The site on the target, an aldolase from an unclassified Rhizobium, posed a problem of mixed chemistry. Its helices presented leucine and isoleucine side chains among lysine, arginine and histidine, and a neighboring loop combined exposed backbone with acidic residues. A binder had to cover the nonpolar patches while accommodating polar groups that would otherwise be solvated by water. All structures and binding outcomes described here came from computation, not measurement.

Target sequence: MKNESGAETSEPFDSSPLNEIRARRNRLAGYWAGQKLNLSGDDLSAYVEDVHRSDFEIAGDADIIAKLIHDLEAKGITVSEEEMRKLLKSFHRQSLLDSHSTD

Starting design, a 76-residue minibinder: HQPLSPAERKRLERELEQGLQQLAFTIQFIREDIAKIRNAKSPEQRRKAMRDAIKFIRAFPENLVAAIRIIIRLAQ

Computed backbone of the complex, before any changes:
């Protein structure tokens, strides 16, 4: 029984500037990490979406940080939690700047 | 007014918490850019820090309004 219909039908209607800025931050982080993992094309795009999905479950950054660290470690790239938080903060800064560059 | 489902309420509460964190970051970025203006080593560095600070200052009220809209939705 379930019409768990529309798994990909999330509505953009309730999208807010807050959500858009954070989503762009997550995409910046995913592109950065995906390039470190030597991904390209559709594989990179899929990874970027996977990174964004990891942020969806709780309000804080713990899940996205854990995923990025784990994925990079699988390729022999070590980034500490403190370093990852600084990187995410820098991506957040850039996302905010990008949101106001066309005004 | 239309009542929120439990799932919609939980999503909005999460968005509000994330938005409040983002507002705090924006203030931090403004303070950091003011320090960059004071410590700039060239006119170009100073102008870039000024432009960035202005973008964050303009972003703050827009993001605050967005957070307020979420609070209003949660109150209904």
């Amino acid at each position: 029984m379930k019409n768990e219909s529309g798994a990909e039908t999330s509505e953009p209607f309730d999208s807010s500037p807050l959500n858009e800025i954070r989503a762009r931050r997550n995409r910046l982080a995913g592109y950065w990490a995906g390039q470190k993992l030597n991904l390209s094309g559709d594989d990179l795009s899929a990874y970027v979406e996977d990174v964004h999905r990891s942020d969806f479950e709780i309000a804080g950054d713990a899940d996205i940080i854990a995923k990025l660290i784990h994925d990079l470690e699988a390729k022999g790239i070590t980034v500490s939690e403190e370093e990852m938080r600084k990187l995410l903060k820098s991506f957040h800064r850039q996302s905010l700047l990008d949101s106001h560059s066309t005004d | 007014h239309q009542p929120l489902s439990p799932a919609e309420r939980k999503r909005l509460e999460r968005e509000l918490e994330q938005g409040l964190q983002q507002l705090a970051f924006t203030i931090q970025f403004i303070r950091e850019d003011i320090a960059k203006i004071r410590n700039a080593k060239s006119p170009e560095q100073r102008r870039k820090a000024m432009r960035d600070a202005i973008k964050f200052i303009r972003a703050f009220p827009e993001n605050l309004v967005a957070a307020i809209r979420i609070i209003i939705r949660l109150a209904q």

The binder met this surface with two helices. The first ran from the target's Phe56–Ala59 loop past His92 to Lys89 and Arg93. The second lay against the target's Arg93, Leu96, Leu97 and His100 and reached Pro17 and Leu18. Each mutant was made from, and compared with, the best design then available, termed the baseline. All substitutions were in the binder.

## Mutant 1: Asp52→Ala

Asp52→Ala, in the second helix, was computed to be unfavorable. The aspartate had formed a salt bridge with the target's Arg93 and rested against Leu97, whereas alanine only grazed them. Giving up charge pairing and packing together probably outweighed a new contact between binder Lys55 and target Ser101. The starting design remained the baseline.

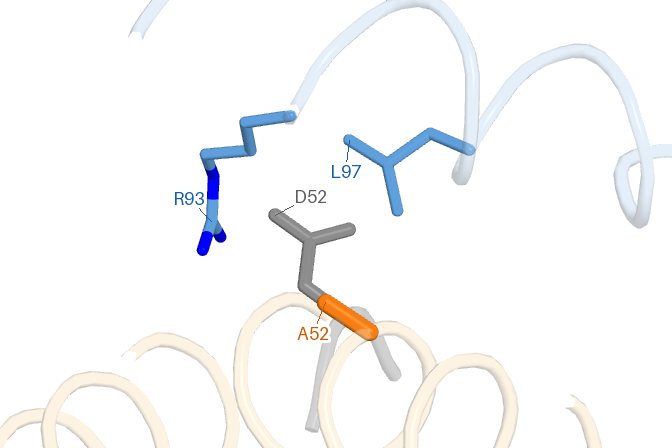
Asp52→Ala beside target Arg93 and Leu97, with the old side chain in gray, the new one in orange and target residues in blue. Each close-up shows one of several predicted models, with close polar atoms joined by dashes; the description keeps to bonds found in a majority of the models.

## Mutant 2: Phe25→Leu

Phe25→Leu, in the first helix, was favored by the calculation. Both side chains packed against the target's His92, so the contacts did not explain the gain. A smaller, more flexible hydrophobic group may simply have fitted better beside the imidazole ring. Leu25 was carried forward in the new baseline.

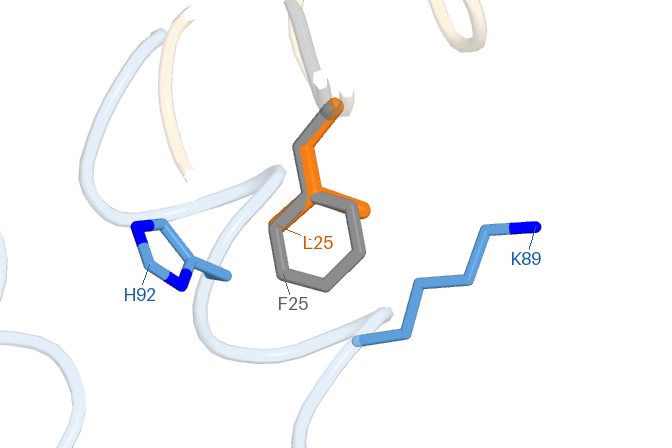
Phe25→Leu with target Lys89 and His92.

## Mutant 3: Arg14→Phe and Asp52→Tyr

For Arg14→Phe with Asp52→Tyr, the predicted effect was neutral. Binder Arg14 had hydrogen-bonded to the backbone of target Phe56 and touched Ile58; phenylalanine gave up the bond but lay across target Phe56, Ile58 and Ala59. Tyrosine kept the contact with target Leu97 without the salt bridge to Arg93. Aromatic packing may have compensated for the lost polar interactions, although the individual effects could not be separated. Neither substitution was retained.

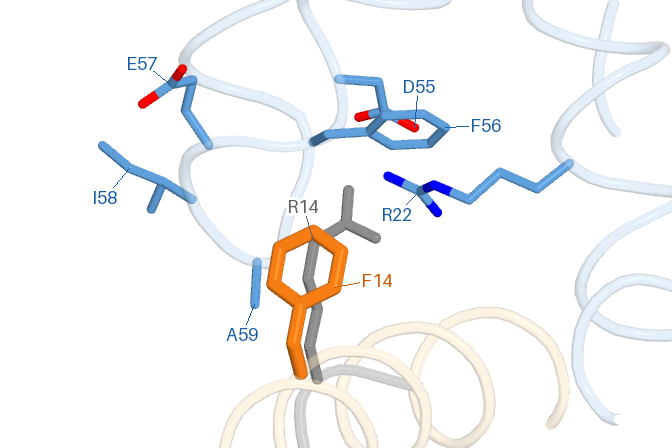
Arg14→Phe with target residues including Phe56, Ile58 and Ala59.

## Mutant 4: Gln22→Asn

The calculation disfavored Gln22→Asn, in the first helix. Glutamine had packed against target Ile21, His92 and Leu96 and hydrogen-bonded to His92. Asparagine, shorter by a methylene group, preserved only the hydrogen bond. Binder Arg14, Asn63 and Ala66 also lost contact with target Ile58, Leu18 and Pro17, respectively, so the penalty may have reflected a wider loosening of the interface. The baseline stood.

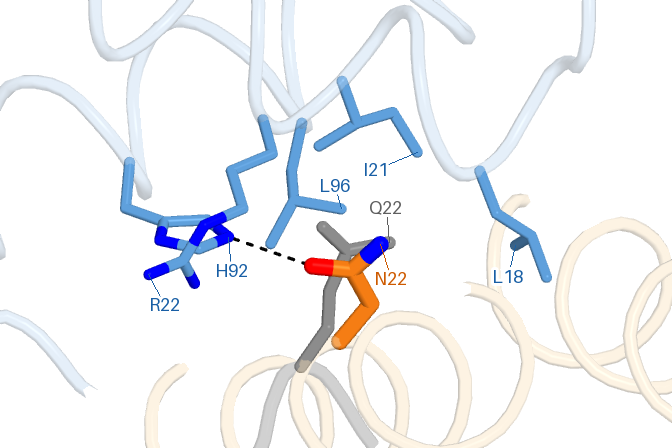
Gln22→Asn with target residues including Ile21, His92 and Leu96.

## Mutant 5: Gln22→His and Lys36→Arg

Gln22→His with Lys36→Arg was computed to be strongly unfavorable. Histidine still engaged target Ile21 and His92, but exchanged Leu96 for packing and a backbone hydrogen bond at Leu18. Arginine, like the lysine before it, placed positive charge near target Arg93, and binder Arg14 lost its bond to the target loop. A rigid ring might have displaced the helix, or the guanidinium might have worsened repulsion, but neither cause was isolated. Both substitutions were dropped.

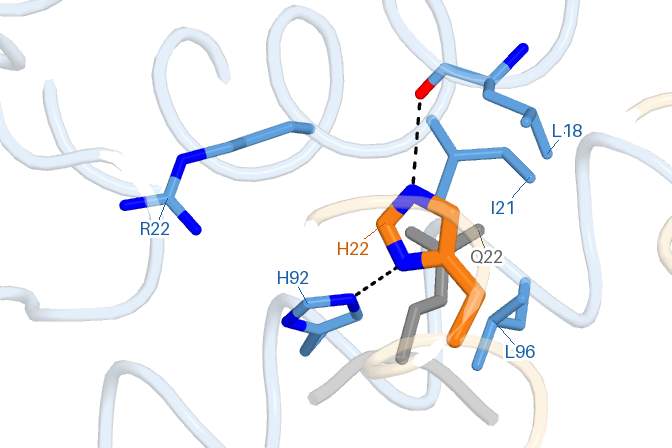
Gln22→His with target residues including Leu18, Ile21, His92 and Leu96.

## Mutant 6: Phe56→Trp and Arg58→His

The predicted effect of Phe56→Trp with Arg58→His, both in the second helix, was strongly negative. Binder Phe56 had sat against target Arg93, Leu96 and Leu97, and Arg58 against His100. The mutant could not be placed reliably on the target, leaving no new contacts to interpret. The larger indole may have overfilled the space, though the histidine could also have contributed. The baseline was kept.

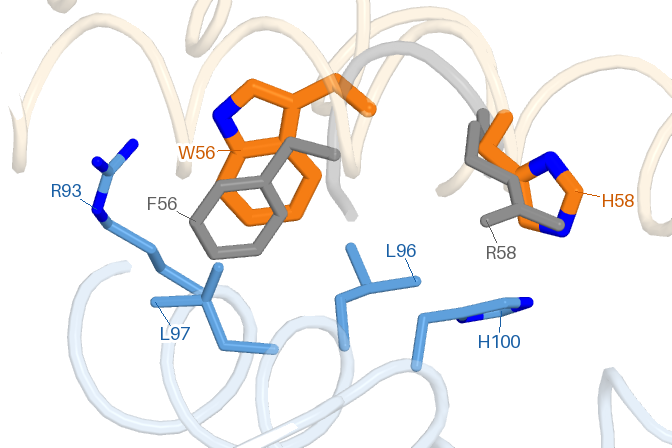
Phe56→Trp and Arg58→His with target Arg93, Leu96, Leu97 and His100.

## Mutant 7: Arg14→Ile and Ala66→Val

The calculation was indifferent to Arg14→Ile with Ala66→Val. Isoleucine could not reproduce the arginine's backbone hydrogen bond, but packed against target Ile58 and Ala59. Valine touched target Pro17 and Leu18 as alanine had, and binder Lys55 gained contact with target His100. As in mutant 3, the loop appeared to accept a hydrophobic partner. Neither substitution was adopted.

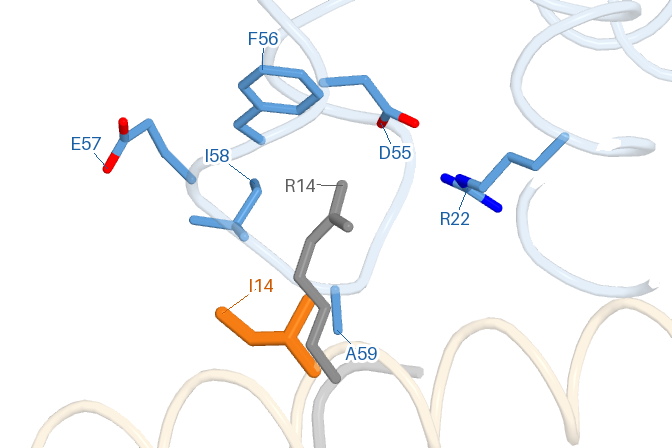
Arg14→Ile with target residues including Phe56, Ile58 and Ala59.

## Mutant 8: Arg11→Glu and Glu15→Gln

Arg11→Glu with Glu15→Gln, in the first helix, was computed to be neutral. Binder position 11 had no persistent partner with either charge. Glu15 had hydrogen-bonded to target Ser16 and Asn19, whereas glutamine merely brushed Phe13 and Asn19. Those bonds may have been worth little because water could replace them. The baseline was unchanged.

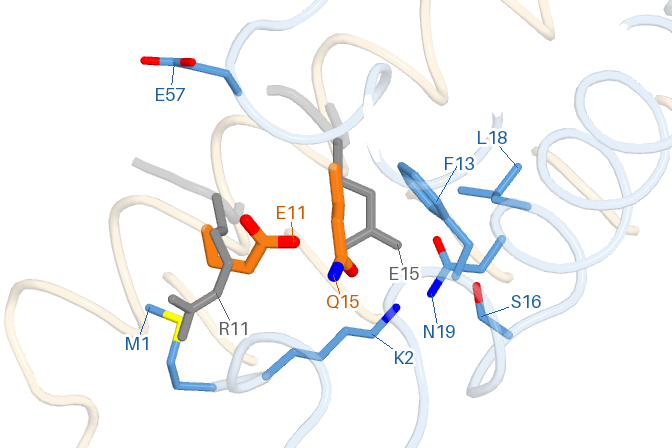
Glu15→Gln and Arg11→Glu with target residues including Phe13, Ser16 and Asn19.

## Mutant 9: Asp33→Leu

Asp33→Leu, in the first helix, was strongly disfavored by the calculation. Aspartate had formed a salt bridge with target Arg93, and with leucine no dependable binding mode emerged. A hydrocarbon side chain offered the guanidinium neither countercharge nor hydrogen-bond acceptors, which plausibly accounted for the result. Asp33 was kept.

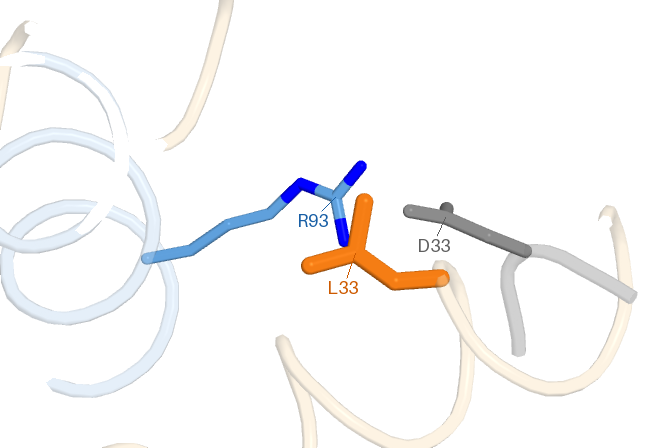
Asp33→Leu beside target Arg93, with the mutant superimposed on the earlier design's pose.

## Mutant 10: Gln18→Asn and Gln22→Ser

Gln18→Asn with Gln22→Ser was computed to be favorable. Binder Asn18 kept the glutamine's contact with target Arg22, added packing on Ala59 and hydrogen-bonded to the backbone of Gly60. Ser22 retained the hydrogen bond to target His92 while giving up its predecessor's packing, and binder Phe29 came into contact with His92.

The shorter side chains may have let the first helix settle closer. Since Asn22 had shed the same packing and been disfavored, however, shortening position 22 was not sufficient by itself. Neither substitution was tested alone, and both entered the new baseline.

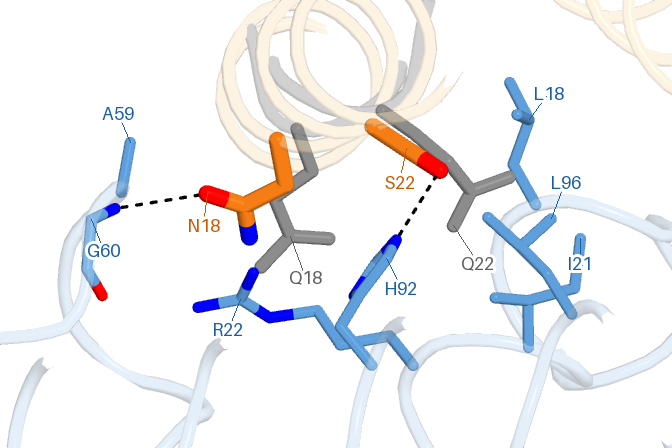
Gln22→Ser and Gln18→Asn with target residues including Arg22, Ala59, Gly60 and His92.

## Mutant 11: Glu17→Gln and Ile70→Thr

Glu17→Gln with Ile70→Thr had no appreciable predicted effect. Glutamine rested on target Ala59 just as glutamate had, suggesting that this contact did not depend on charge. In the second helix, Ile70 had scarcely reached target Leu18, so little was lost when threonine made no lasting contact. Neither was carried forward.

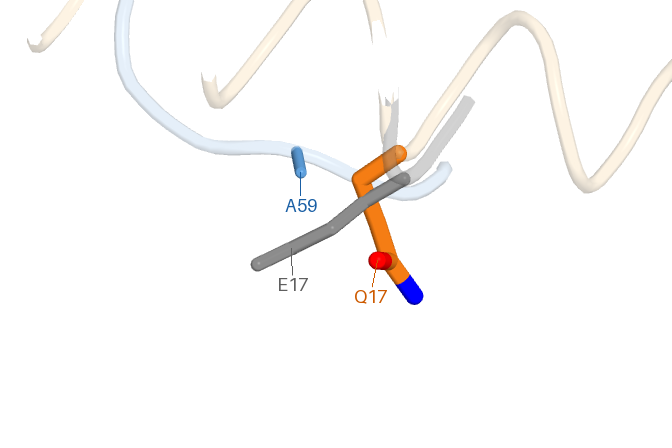
Glu17→Gln beside target Ala59.

## Mutant 12: Asp33→Phe

The predicted effect of Asp33→Phe was negative. An aromatic ring can stack against arginine, but this one made only glancing contact with target Arg93 in place of the salt bridge. Binder Asp52 also lost its salt bridge to that residue, and Glu62 its hydrogen bond to target His100. Although binder Lys36 no longer lay near Arg93, that relief was apparently too small to replace the charge pairing. The baseline stood.

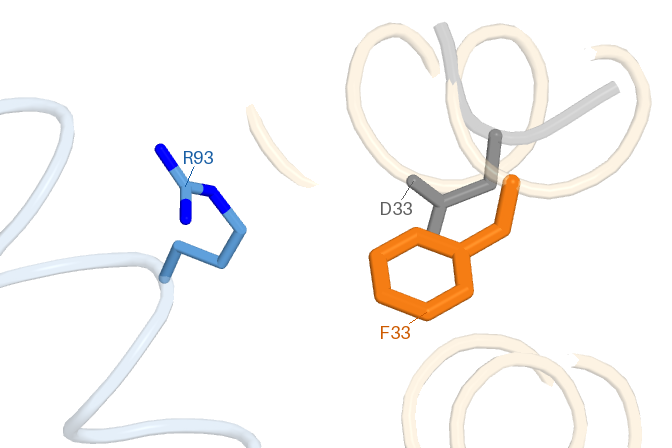
Asp33→Phe beside target Arg93.

## Mutant 13: Glu32→Lys

The calculation strongly disfavored Glu32→Lys, in the first helix. Glutamate had been salt-bridged to target Lys89, and the mutant yielded no credible arrangement of the complex. Reversing the charge presumably removed an attraction and brought another cation to an already basic surface. Glu32 was retained.

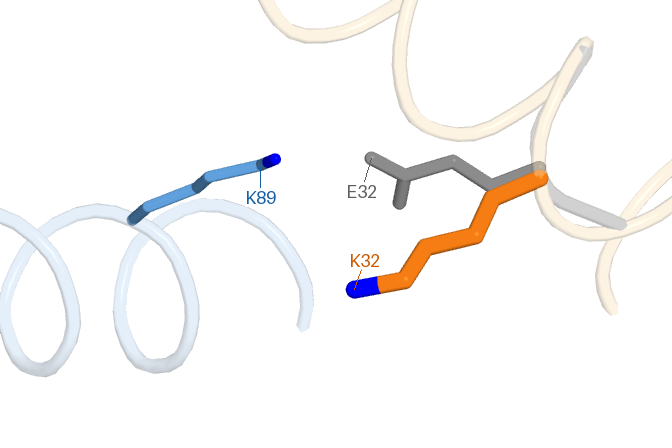
Glu32→Lys beside target Lys89, with the mutant superimposed on the earlier design's pose.

## Mutant 14: Gln28→Leu and Glu32→Val

Gln28→Leu with Glu32→Val was computed to be highly unfavorable. Binder Gln28 had only skirted target Lys89, while Glu32 had paired with its charge. Again the binder's placement was uncertain. Together with mutant 13, this suggested that losing the carboxylate was costly even without a charge reversal, though an effect of Leu28 could not be excluded. Both substitutions were discarded.

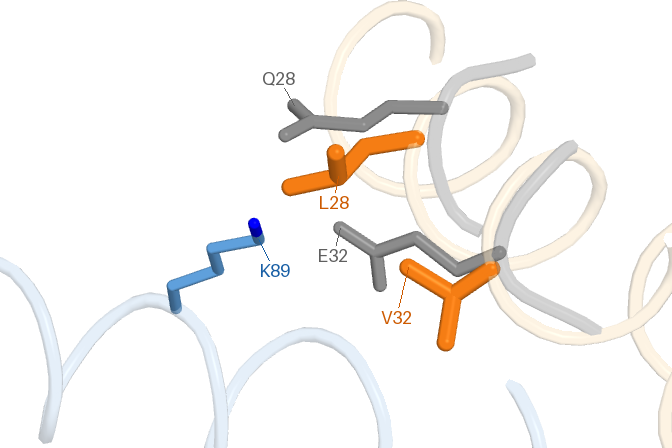
Glu32→Val and Gln28→Leu beside target Lys89, with the mutant superimposed on the earlier design's pose.

## Mutant 15: Asp33→Glu

Asp33→Glu was neither favored nor disfavored by the calculation. The longer side chain preserved the salt bridge with target Arg93, while elsewhere binder Glu15 lost its hydrogen bond to target Asn19. Set against leucine and phenylalanine, glutamate indicated that charge mattered more than exact length here. The baseline kept aspartate.

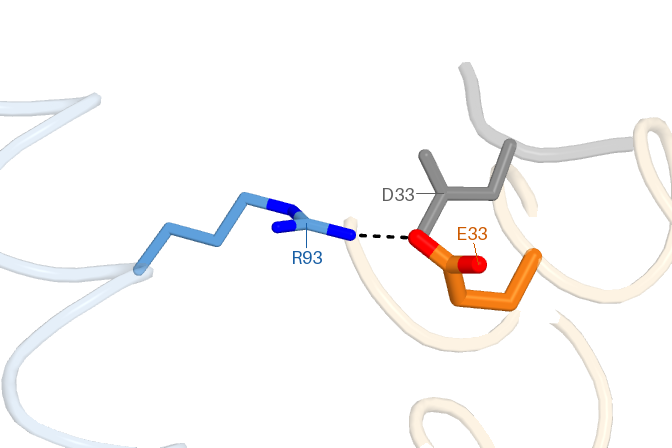
Asp33→Glu beside target Arg93.

## Mutant 16: Glu8→Lys

For Glu8→Lys, early in the first helix, the predicted effect was negligible. Neither side chain engaged the target consistently. Unlike the charge reversal at position 32, this one broke no salt bridge across the interface, which probably explained the tolerance. It was not adopted.

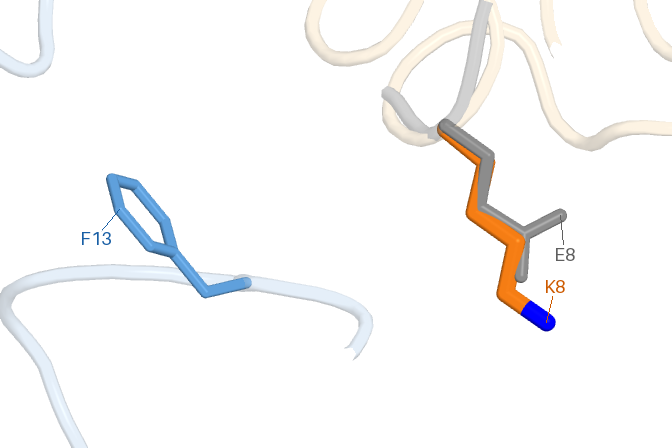
Glu8→Lys with target Phe13.

## Mutant 17: Glu15→Pro and Asp52→Ser

Glu15→Pro with Asp52→Ser had a strongly negative predicted effect. Proline touched target Phe13 in place of the glutamate's hydrogen bond and packing at Asn19. Serine reduced the salt bridge with target Arg93 to a hydrogen bond and no longer reached Leu97. Binder Arg14 left the backbone of target Phe56, pairing with Asp55 but approaching the like charge of Arg22.

Proline lacks an amide hydrogen and may have distorted the first helix, while serine shared the deficits of Ala52. Their contributions were not separable, and the baseline was kept.

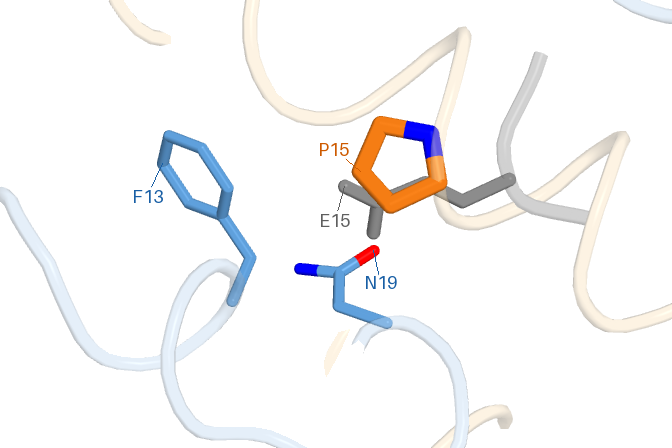
Glu15→Pro with target Phe13 and Asn19.

## Mutant 18: Glu62→Gln

Glu62→Gln, in the second helix, was computed to be neutral. Glutamate had hydrogen-bonded to target His100, and glutamine found no stable partner. The bond may have contributed little, or removing a negative charge near target Asp103 may have offset its loss. The substitution was not retained.

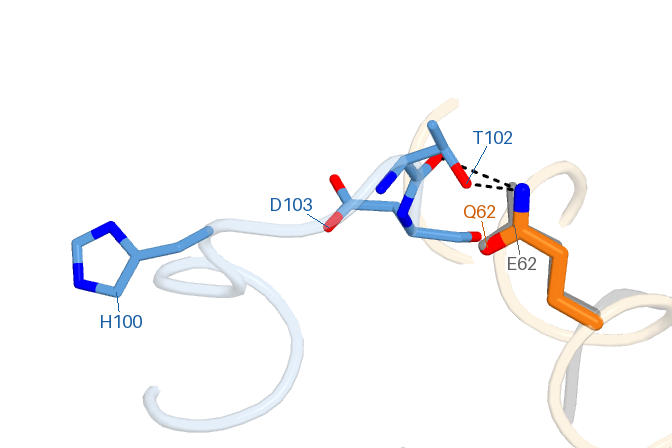
Glu62→Gln with target His100, Thr102 and Asp103.

## The resulting design

The best design overall was mutant 10, which combined Phe25→Leu, Gln18→Asn and Gln22→Ser. It was strongly favored over the starting design by the calculation, and its interface was predicted with confidence.

Final sequence: HQPLSPAERKRLERELENGLQSLALTIQFIREDIAKIRNAKSPEQRRKAMRDAIKFIRAFPENLVAAIRIIIRLAQ

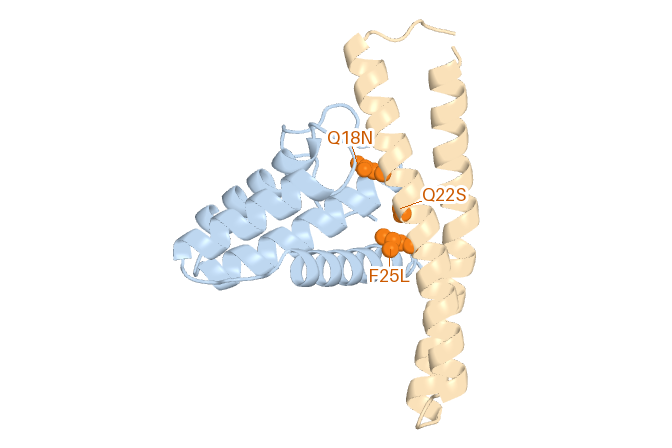
The whole final complex, with the target in pale blue, the binder in pale orange and the side chains that differ from the start as orange spheres.

The predictions favored a binder that met the target's basic residues with carboxylates: glutamate at position 32 for Lys89, and aspartate or glutamate at 33 for Arg93. Binder Asp52 supported Arg93 from the other helix while covering Leu97. Small neutral residues there were disfavored, although tyrosine was tolerated in a double mutant. Alongside these charges, binder Phe29 and Phe56 covered the surface around target Arg93 and Leu96. The former was never varied, and the only mutant enlarging the latter was strongly disfavored.

Along the first helix, the calculation preferred compact side chains: leucine at 25 against target His92 and, as a pair, serine at 22 bonding to His92 and asparagine at 18 reaching the Gly60 backbone. Binder positions 8, 11, 14, 17, 62, 66 and 70 accepted the substitutions tried without predicted gain. The changes to avoid were hydrophobic replacements for the acids at 32 and 33, positive charge facing target Lys89, asparagine alone at 22 and, on the less direct evidence of double mutants, histidine at 22, tryptophan at 56 and proline within the first helix.